The target is the cell division protein ZapA from Tellurirhabdus.

Target sequence: MGEPLSITIRIAGREYPVRVPAEEEFYLREAARIVNERMKIHRENGWHEDHSILSLVALESVVARLKGEDYANELQKMVAERLTRVDRLVSPVLPH

Starting nanobody, numbered sequentially along the chain: EVQLVESGGGLVQAGGSLRLSCVASGIISALTMYAWYRQPPGNERDWVATIFLEITKYADSVKGRFTVSRDNAKNTLYLQMNSLEPEDTATYYCWDAYNQIWGQGTLVTVSS

Backbone model:
Amino acid sequence: MGEPLSITIRIAGREYPVRVPAEEEFYLREAARIVNERMKIHRENGWHEDHSILSLVALESVVARLKGEDYANELQKMVAERLTRVDRLVSPVLPH
Amino acid sequence: EVQLVESGGGLVQAGGSLRLSCVASGIISALTMYAWYRQPPGNERDWVATIFLEITKYADSVKGRFTVSRDNAKNTLYLQMNSLEPEDTATYYCWDAYNQIWGQGTLVTVSS
């Protein structure tokens, strides 16, 4: 059990010192990198105010999360269906 | 996968109008930000216009002359170009900002 890490996350030119479990560091750093990348893209495409840009990035991020949840749910359904079909094919030949 | 195909380019006299189309194939999100860029001969690509959720943004050089719009039922992005000037001569590209995918481009030539 490792101690929490003290890291600093930079988003939109602001720094956020945080303490996080070691297993979460990668996701926080990667999320911050993606947010800053998306903000840069919006600035290059006609958006100038950070509040507006962050609102758009937040919207994109939540949409991506919702779609990811839908994909995971669909995958779980597909796996369950395949397991049911295998069970029907195998059940008549299995000994007691 | 998404593919973008532009059309509608051609030769036009100064002061004239053209409408460019960009047809997106594949599964398209209404939340995708689309942009038009242009590359004048021998120069870098320049941003022209953006549309996202019915919000439009324009480069200063085209404000009041160009209008970007979309038809979600047809998965088509449009650029209406009015009052064309020789300086508008370029290859025009549509761009999907979310997937970072470019179309192949359509040439617009504006003669004096």

Every structure and outcome here is computed, and none comes from measurement.

The first candidate makes the binder swaps S29R in CDR1 and F52L in CDR2, and predicted affinity falls. Neither it nor the starting design is placed reliably on ZapA, so contacts cannot explain the loss. The start remains the incumbent, the best design so far.

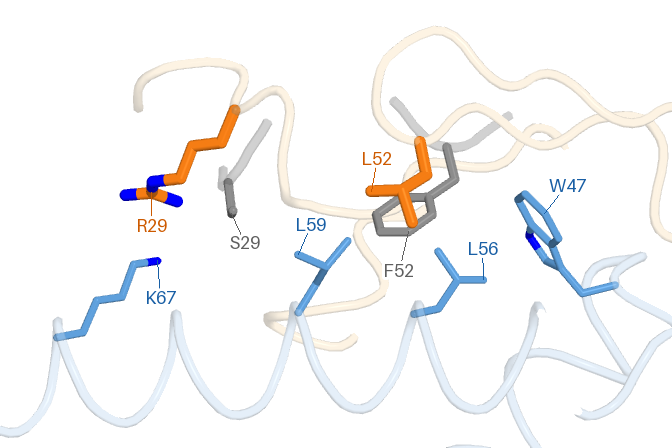
S29R and F52L with target W47, L56, L59 and K67, showing old side chains in gray, new ones in orange and target residues in blue. Dashes in these pictures mark polar contacts in a single prediction; a bond that most other predictions lack is treated as absent in the text.

Pairing L31I in CDR1 with Q100Y in CDR3 gives a large predicted gain. A defined complex emerges: I31 rests against target E60 and V63, while Y100 hydrogen-bonds to target E37 and R38 and lies against I41. Branched isoleucine plausibly fits one helical patch, and tyrosine's ring and hydroxyl the mixed chemistry of the other, though neither effect is isolated. Both swaps carry forward.

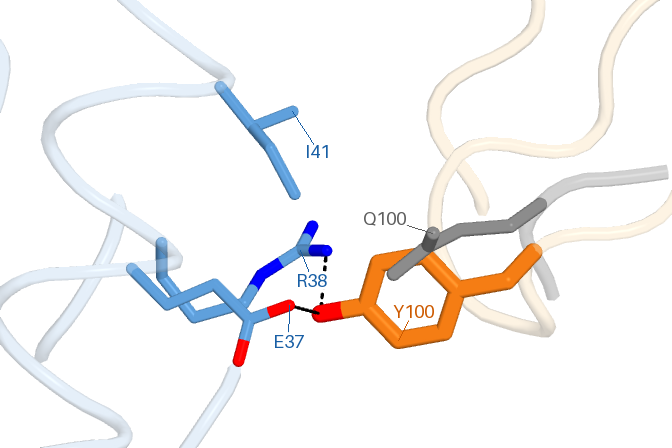
Q100Y with target E37, R38 and I41.

With I31F, L53F in CDR2 and Y98E in CDR3, the predicted effect is negative. F31 keeps target V63 but loses E60, suggesting that a ring fits here less well than isoleucine. Position 53 still only grazes target L59, and E98 retains a faint contact with target R38 but none with A64.

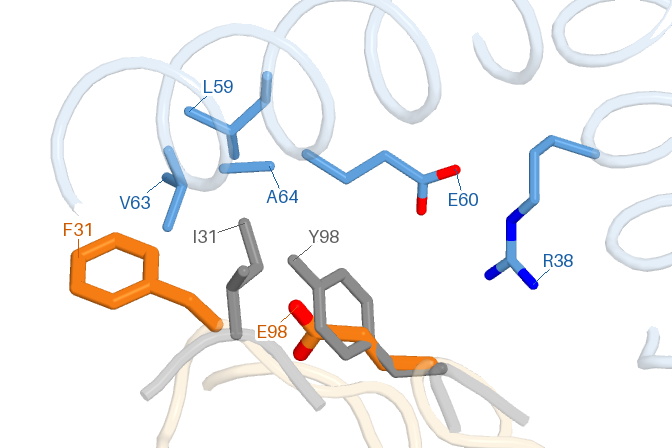
I31F and Y98E with target R38, E60, V63 and A64.

The next candidate combines M33W, K57F and Y98E, and is predicted to bind far more weakly. It has no dependable placement. In the incumbent, CDR1's M33 nestles among target H42, N45 and W47, and CDR2's K57 lies along the target's G46–W47 loop. Rigid aromatics may crowd spaces that these flexible chains can follow.

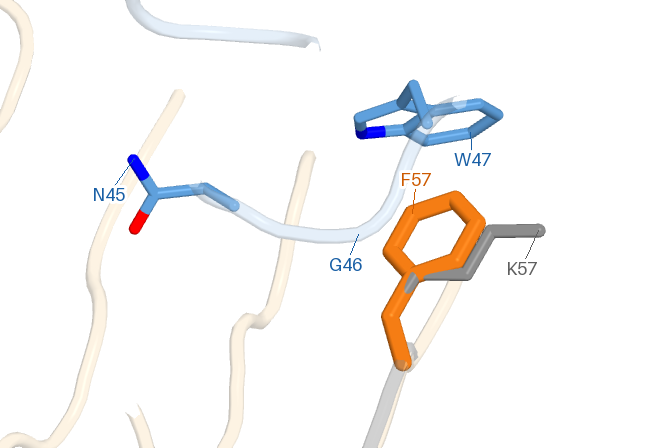
K57F, laid onto the incumbent's pose, with target N45, G46 and W47.

I31D, I55L and Y100Q together bring a large predicted loss. The complex becomes uncertain, and there are several possible causes. Aspartate puts negative charge near target E60, leucine reshapes a CDR2 contact with target W47, and glutamine removes the ring that covered target I41.

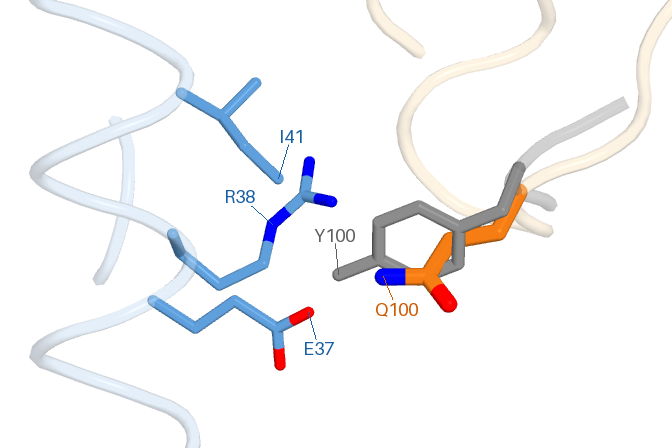
Y100Q with target E37, R38 and I41.

Under L53S and Y98W, predicted affinity falls. W98 leans on target E60 and hydrogen-bonds to it, binder M33 reaches target L56, and binder W47 meets target E44. However, S53 leaves target L59, M33 loses target N45, and Y100 loses its bond to target E37. The new contacts apparently do not repay those given up.

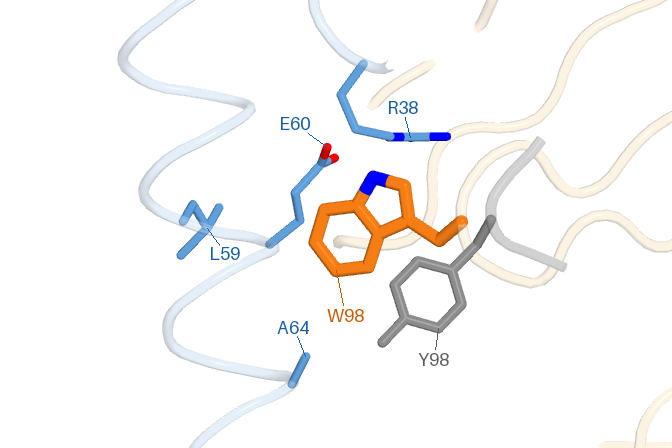
Y98W with target R38, L59, E60 and A64.

For the CDR2 swaps T50K and L53I, the predicted effect is strongly negative. No reliable binding arrangement remains. The incumbent's T50 sits against target N45 and hydrogen-bonds to its backbone, a close fit that long lysine probably cannot reproduce. L53 only brushes target L59, although its swap may also contribute.

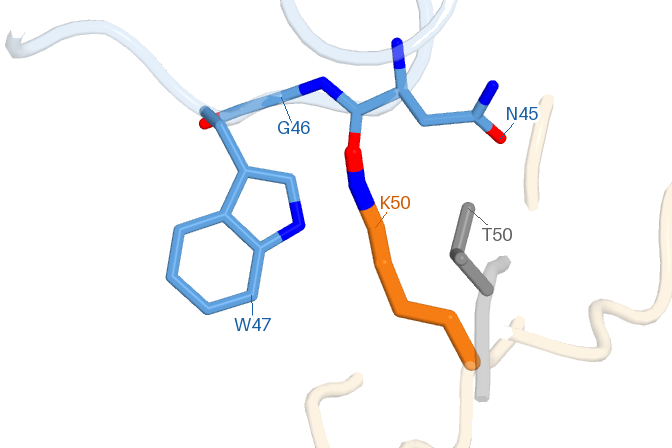
T50K with target N45, G46 and W47.

A candidate carrying I31N and Y100W is predicted to bind much more weakly. Its position on ZapA is unresolved. Polar asparagine may be a poor partner for target V63, while tryptophan is bulkier than tyrosine and lacks its hydroxyl for bonding near target E37 and R38.

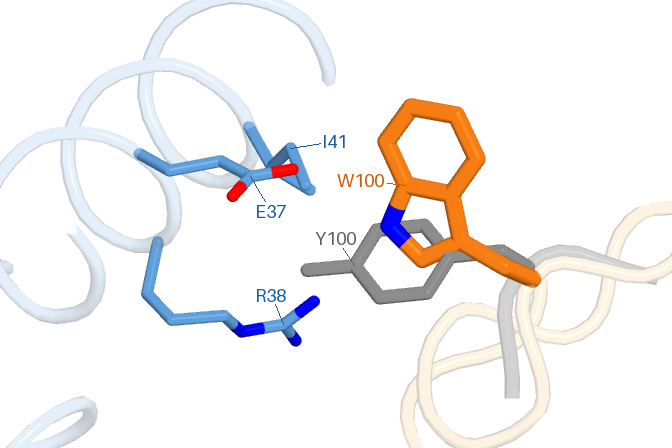
Y100W, laid onto the incumbent's pose, with target E37, R38 and I41.

With T50V, Y98F and Y100M, predicted affinity falls steeply. Each swap removes a hydroxyl, and the nanobody no longer settles into a clear pose. Losing the hydrogen bonds from T50 to target N45 and from Y100 to target E37 and R38 is a plausible cause, since valine and methionine are poor bonding substitutes.

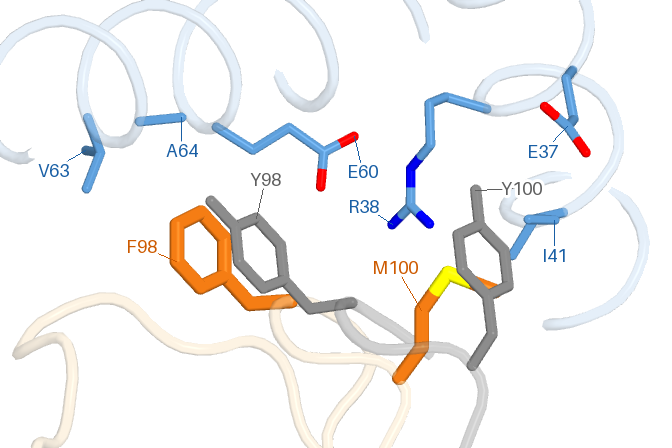
Y98F and Y100M with target E37, R38, I41, E60 and A64.

Combining I31F with Y100K produces a large predicted loss. F31 again touches target V63 without E60. K100 merely skims target E37, giving up tyrosine's bonds and its contact with I41. Binder F52 gains target E60, but binder Y37 and W95 lose target N45 and I41, respectively. The disturbance seems widespread and cannot be assigned to either swap alone.

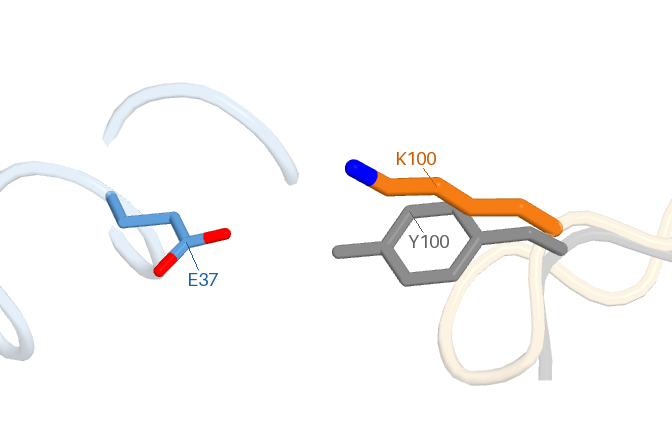
Y100K with target E37, the incumbent laid onto the candidate's pose.

I28T in CDR1 and A97G in CDR3 leave predicted affinity essentially unchanged. Neither residue at 28 holds a lasting target contact, and position 97 bonds to target R38 through its backbone, which glycine preserves. Binder W47 gains a hydrogen bond to target N45, while binder Y37 no longer rests on that residue and T50 no longer bonds to it. Y100's bond to target E37 also goes. The incumbent stays.

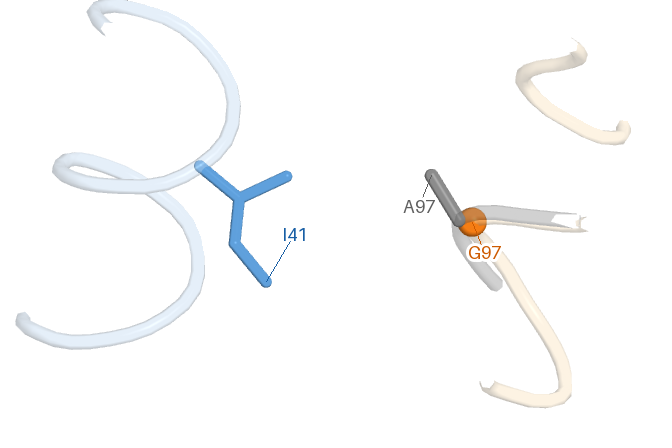
A97G with target I41.

The pair L53I and A97D has a strongly negative predicted effect. The complex is too uncertain to read. Aspartate might seem a good match for target R38, but the incumbent's bond there uses the backbone, and a charged side chain could end up partly buried. L53I again cannot be judged separately.

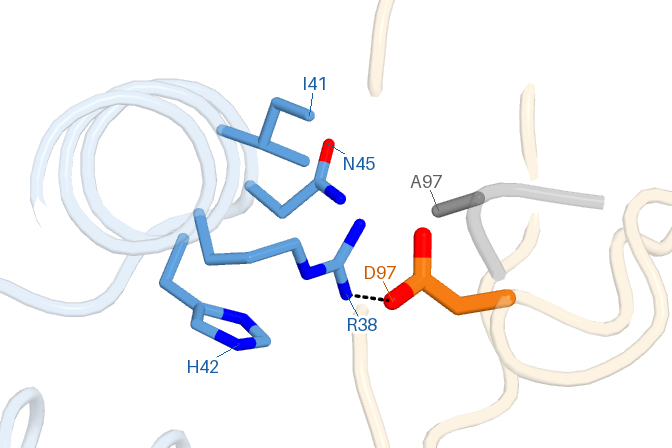
A97D with target R38, I41, H42 and N45.

Swapping in A97L and Y100D yields a predicted loss. L97 keeps the backbone bond to target R38 and reaches N45, but binder M33 and T50 stop pressing against N45. D100 has no stable partner, perhaps because target E37 repels it. New contacts from M33 to target L56 and from Y98 to target E60 do not appear to compensate.

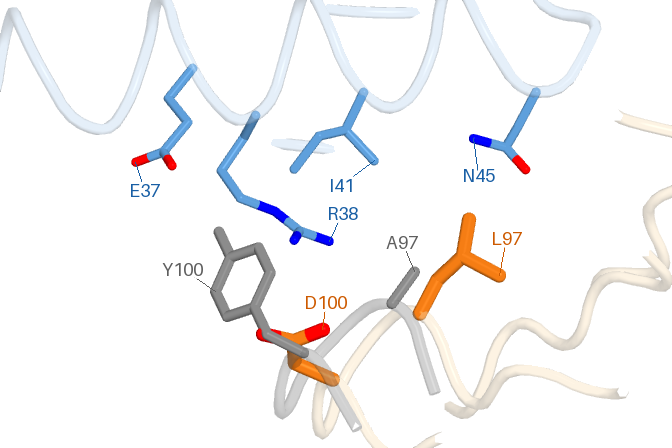
A97L and Y100D with target E37, R38, I41 and N45.

With F52Q, Y98E and Y100K, predicted affinity rises. F52 lay against target H42, W47 and L56; Q52 keeps the W47 contact and hydrogen-bonds to H42 and E60, likely satisfying polar groups that phenylalanine could not. K100 forms a salt bridge with target E37, E98 lightly touches target R38, and binder M33 picks up target I41. Y98E and Y100K both appeared in losing candidates, so a failed combination need not rule out its members. All three swaps enter the incumbent.

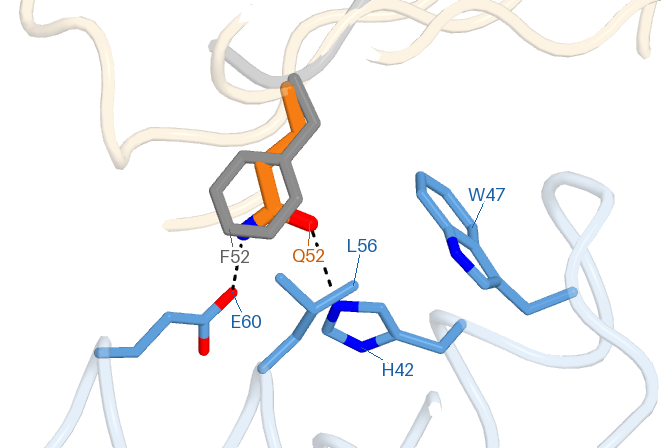
F52Q with target H42, W47, L56 and E60.

Adding M33L and A97S gives a candidate predicted to bind more tightly. L33 holds target H42 and N45 while releasing I41 and W47. S97 keeps the backbone bond to target R38 and adds a side-chain bond to it, and binder Q52 now meets target L56. The small hydroxyl and more compact leucine may both help, and both carry forward.

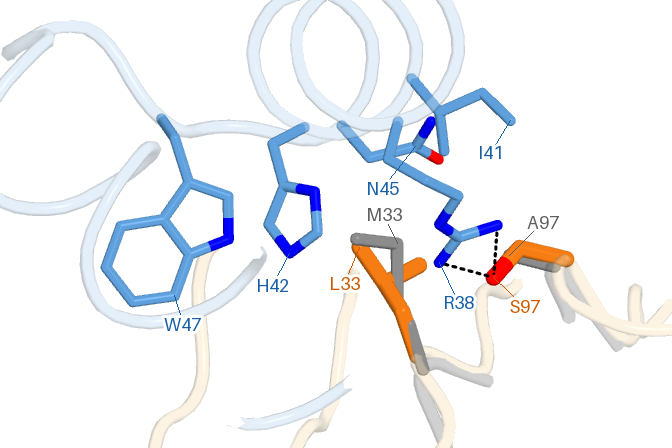
M33L and A97S with target R38, I41, H42, N45 and W47.

L33E with S97G causes a large predicted loss. No trustworthy pose is found. Glycine removes the hydroxyl that bonded to target R38, but it was tolerated at 97 earlier. Suspicion therefore leans toward burying glutamate's charge against target H42 and N45, though this is not tested alone.

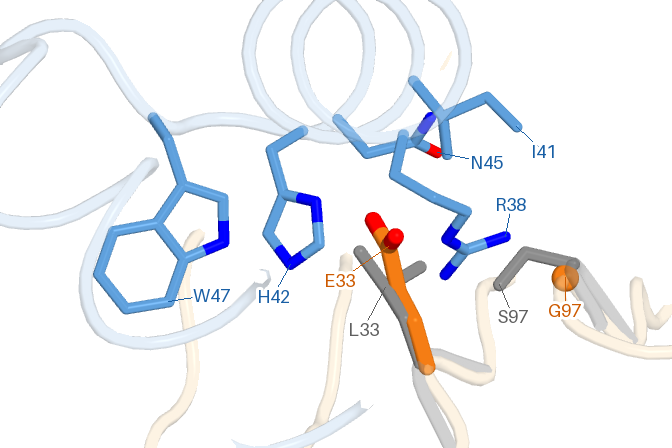
L33E and S97G, laid onto the incumbent's pose, with target R38, H42 and N45.

The best design overall carries L31I, M33L, F52Q, A97S, Y98E and Q100K. Its interface is modelled with confidence, and it is predicted to bind far more tightly than the start.

Final sequence: EVQLVESGGGLVQAGGSLRLSCVASGIISAITLYAWYRQPPGNERDWVATIQLEITKYADSVKGRFTVSRDNAKNTLYLQMNSLEPEDTATYYCWDSENKIWGQGTLVTVSS

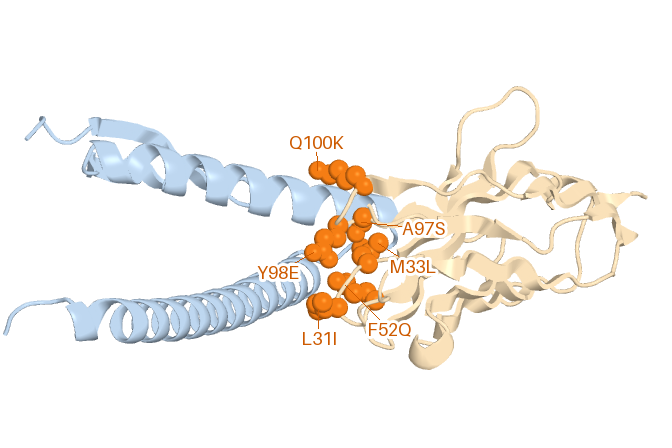
The final complex, with ZapA in pale blue, the nanobody in pale orange and side chains that differ from the start as orange spheres.

Against ZapA, the predictions favor medium-sized hydrophobic residues in CDR1: isoleucine at 31 against target L59, E60 and V63, and leucine at 33 against target H42 and N45. They also favor polar residues with specific partners: T50 for the backbone of target N45, Q52 for target H42 and E60, and S97 for target R38. Position 100 does best when it engages target E37, through lysine's salt bridge or, earlier, tyrosine's hydrogen bond.

Unchanged residues complete the modelled interface. Binder framework residues Y37 and W47 meet target N45, binder I55 and K57 cover target W47, and binder W95 lies on target I41. Binder positions 28 and 53 contribute little direct contact, as does E98.

The predictions disfavor combinations that put aromatic or polar residues at 31, tryptophan or glutamate at 33, lysine or valine at 50, or aspartate at 97 or 100. Because every swap came with others, these preferences are best carried into a new design together.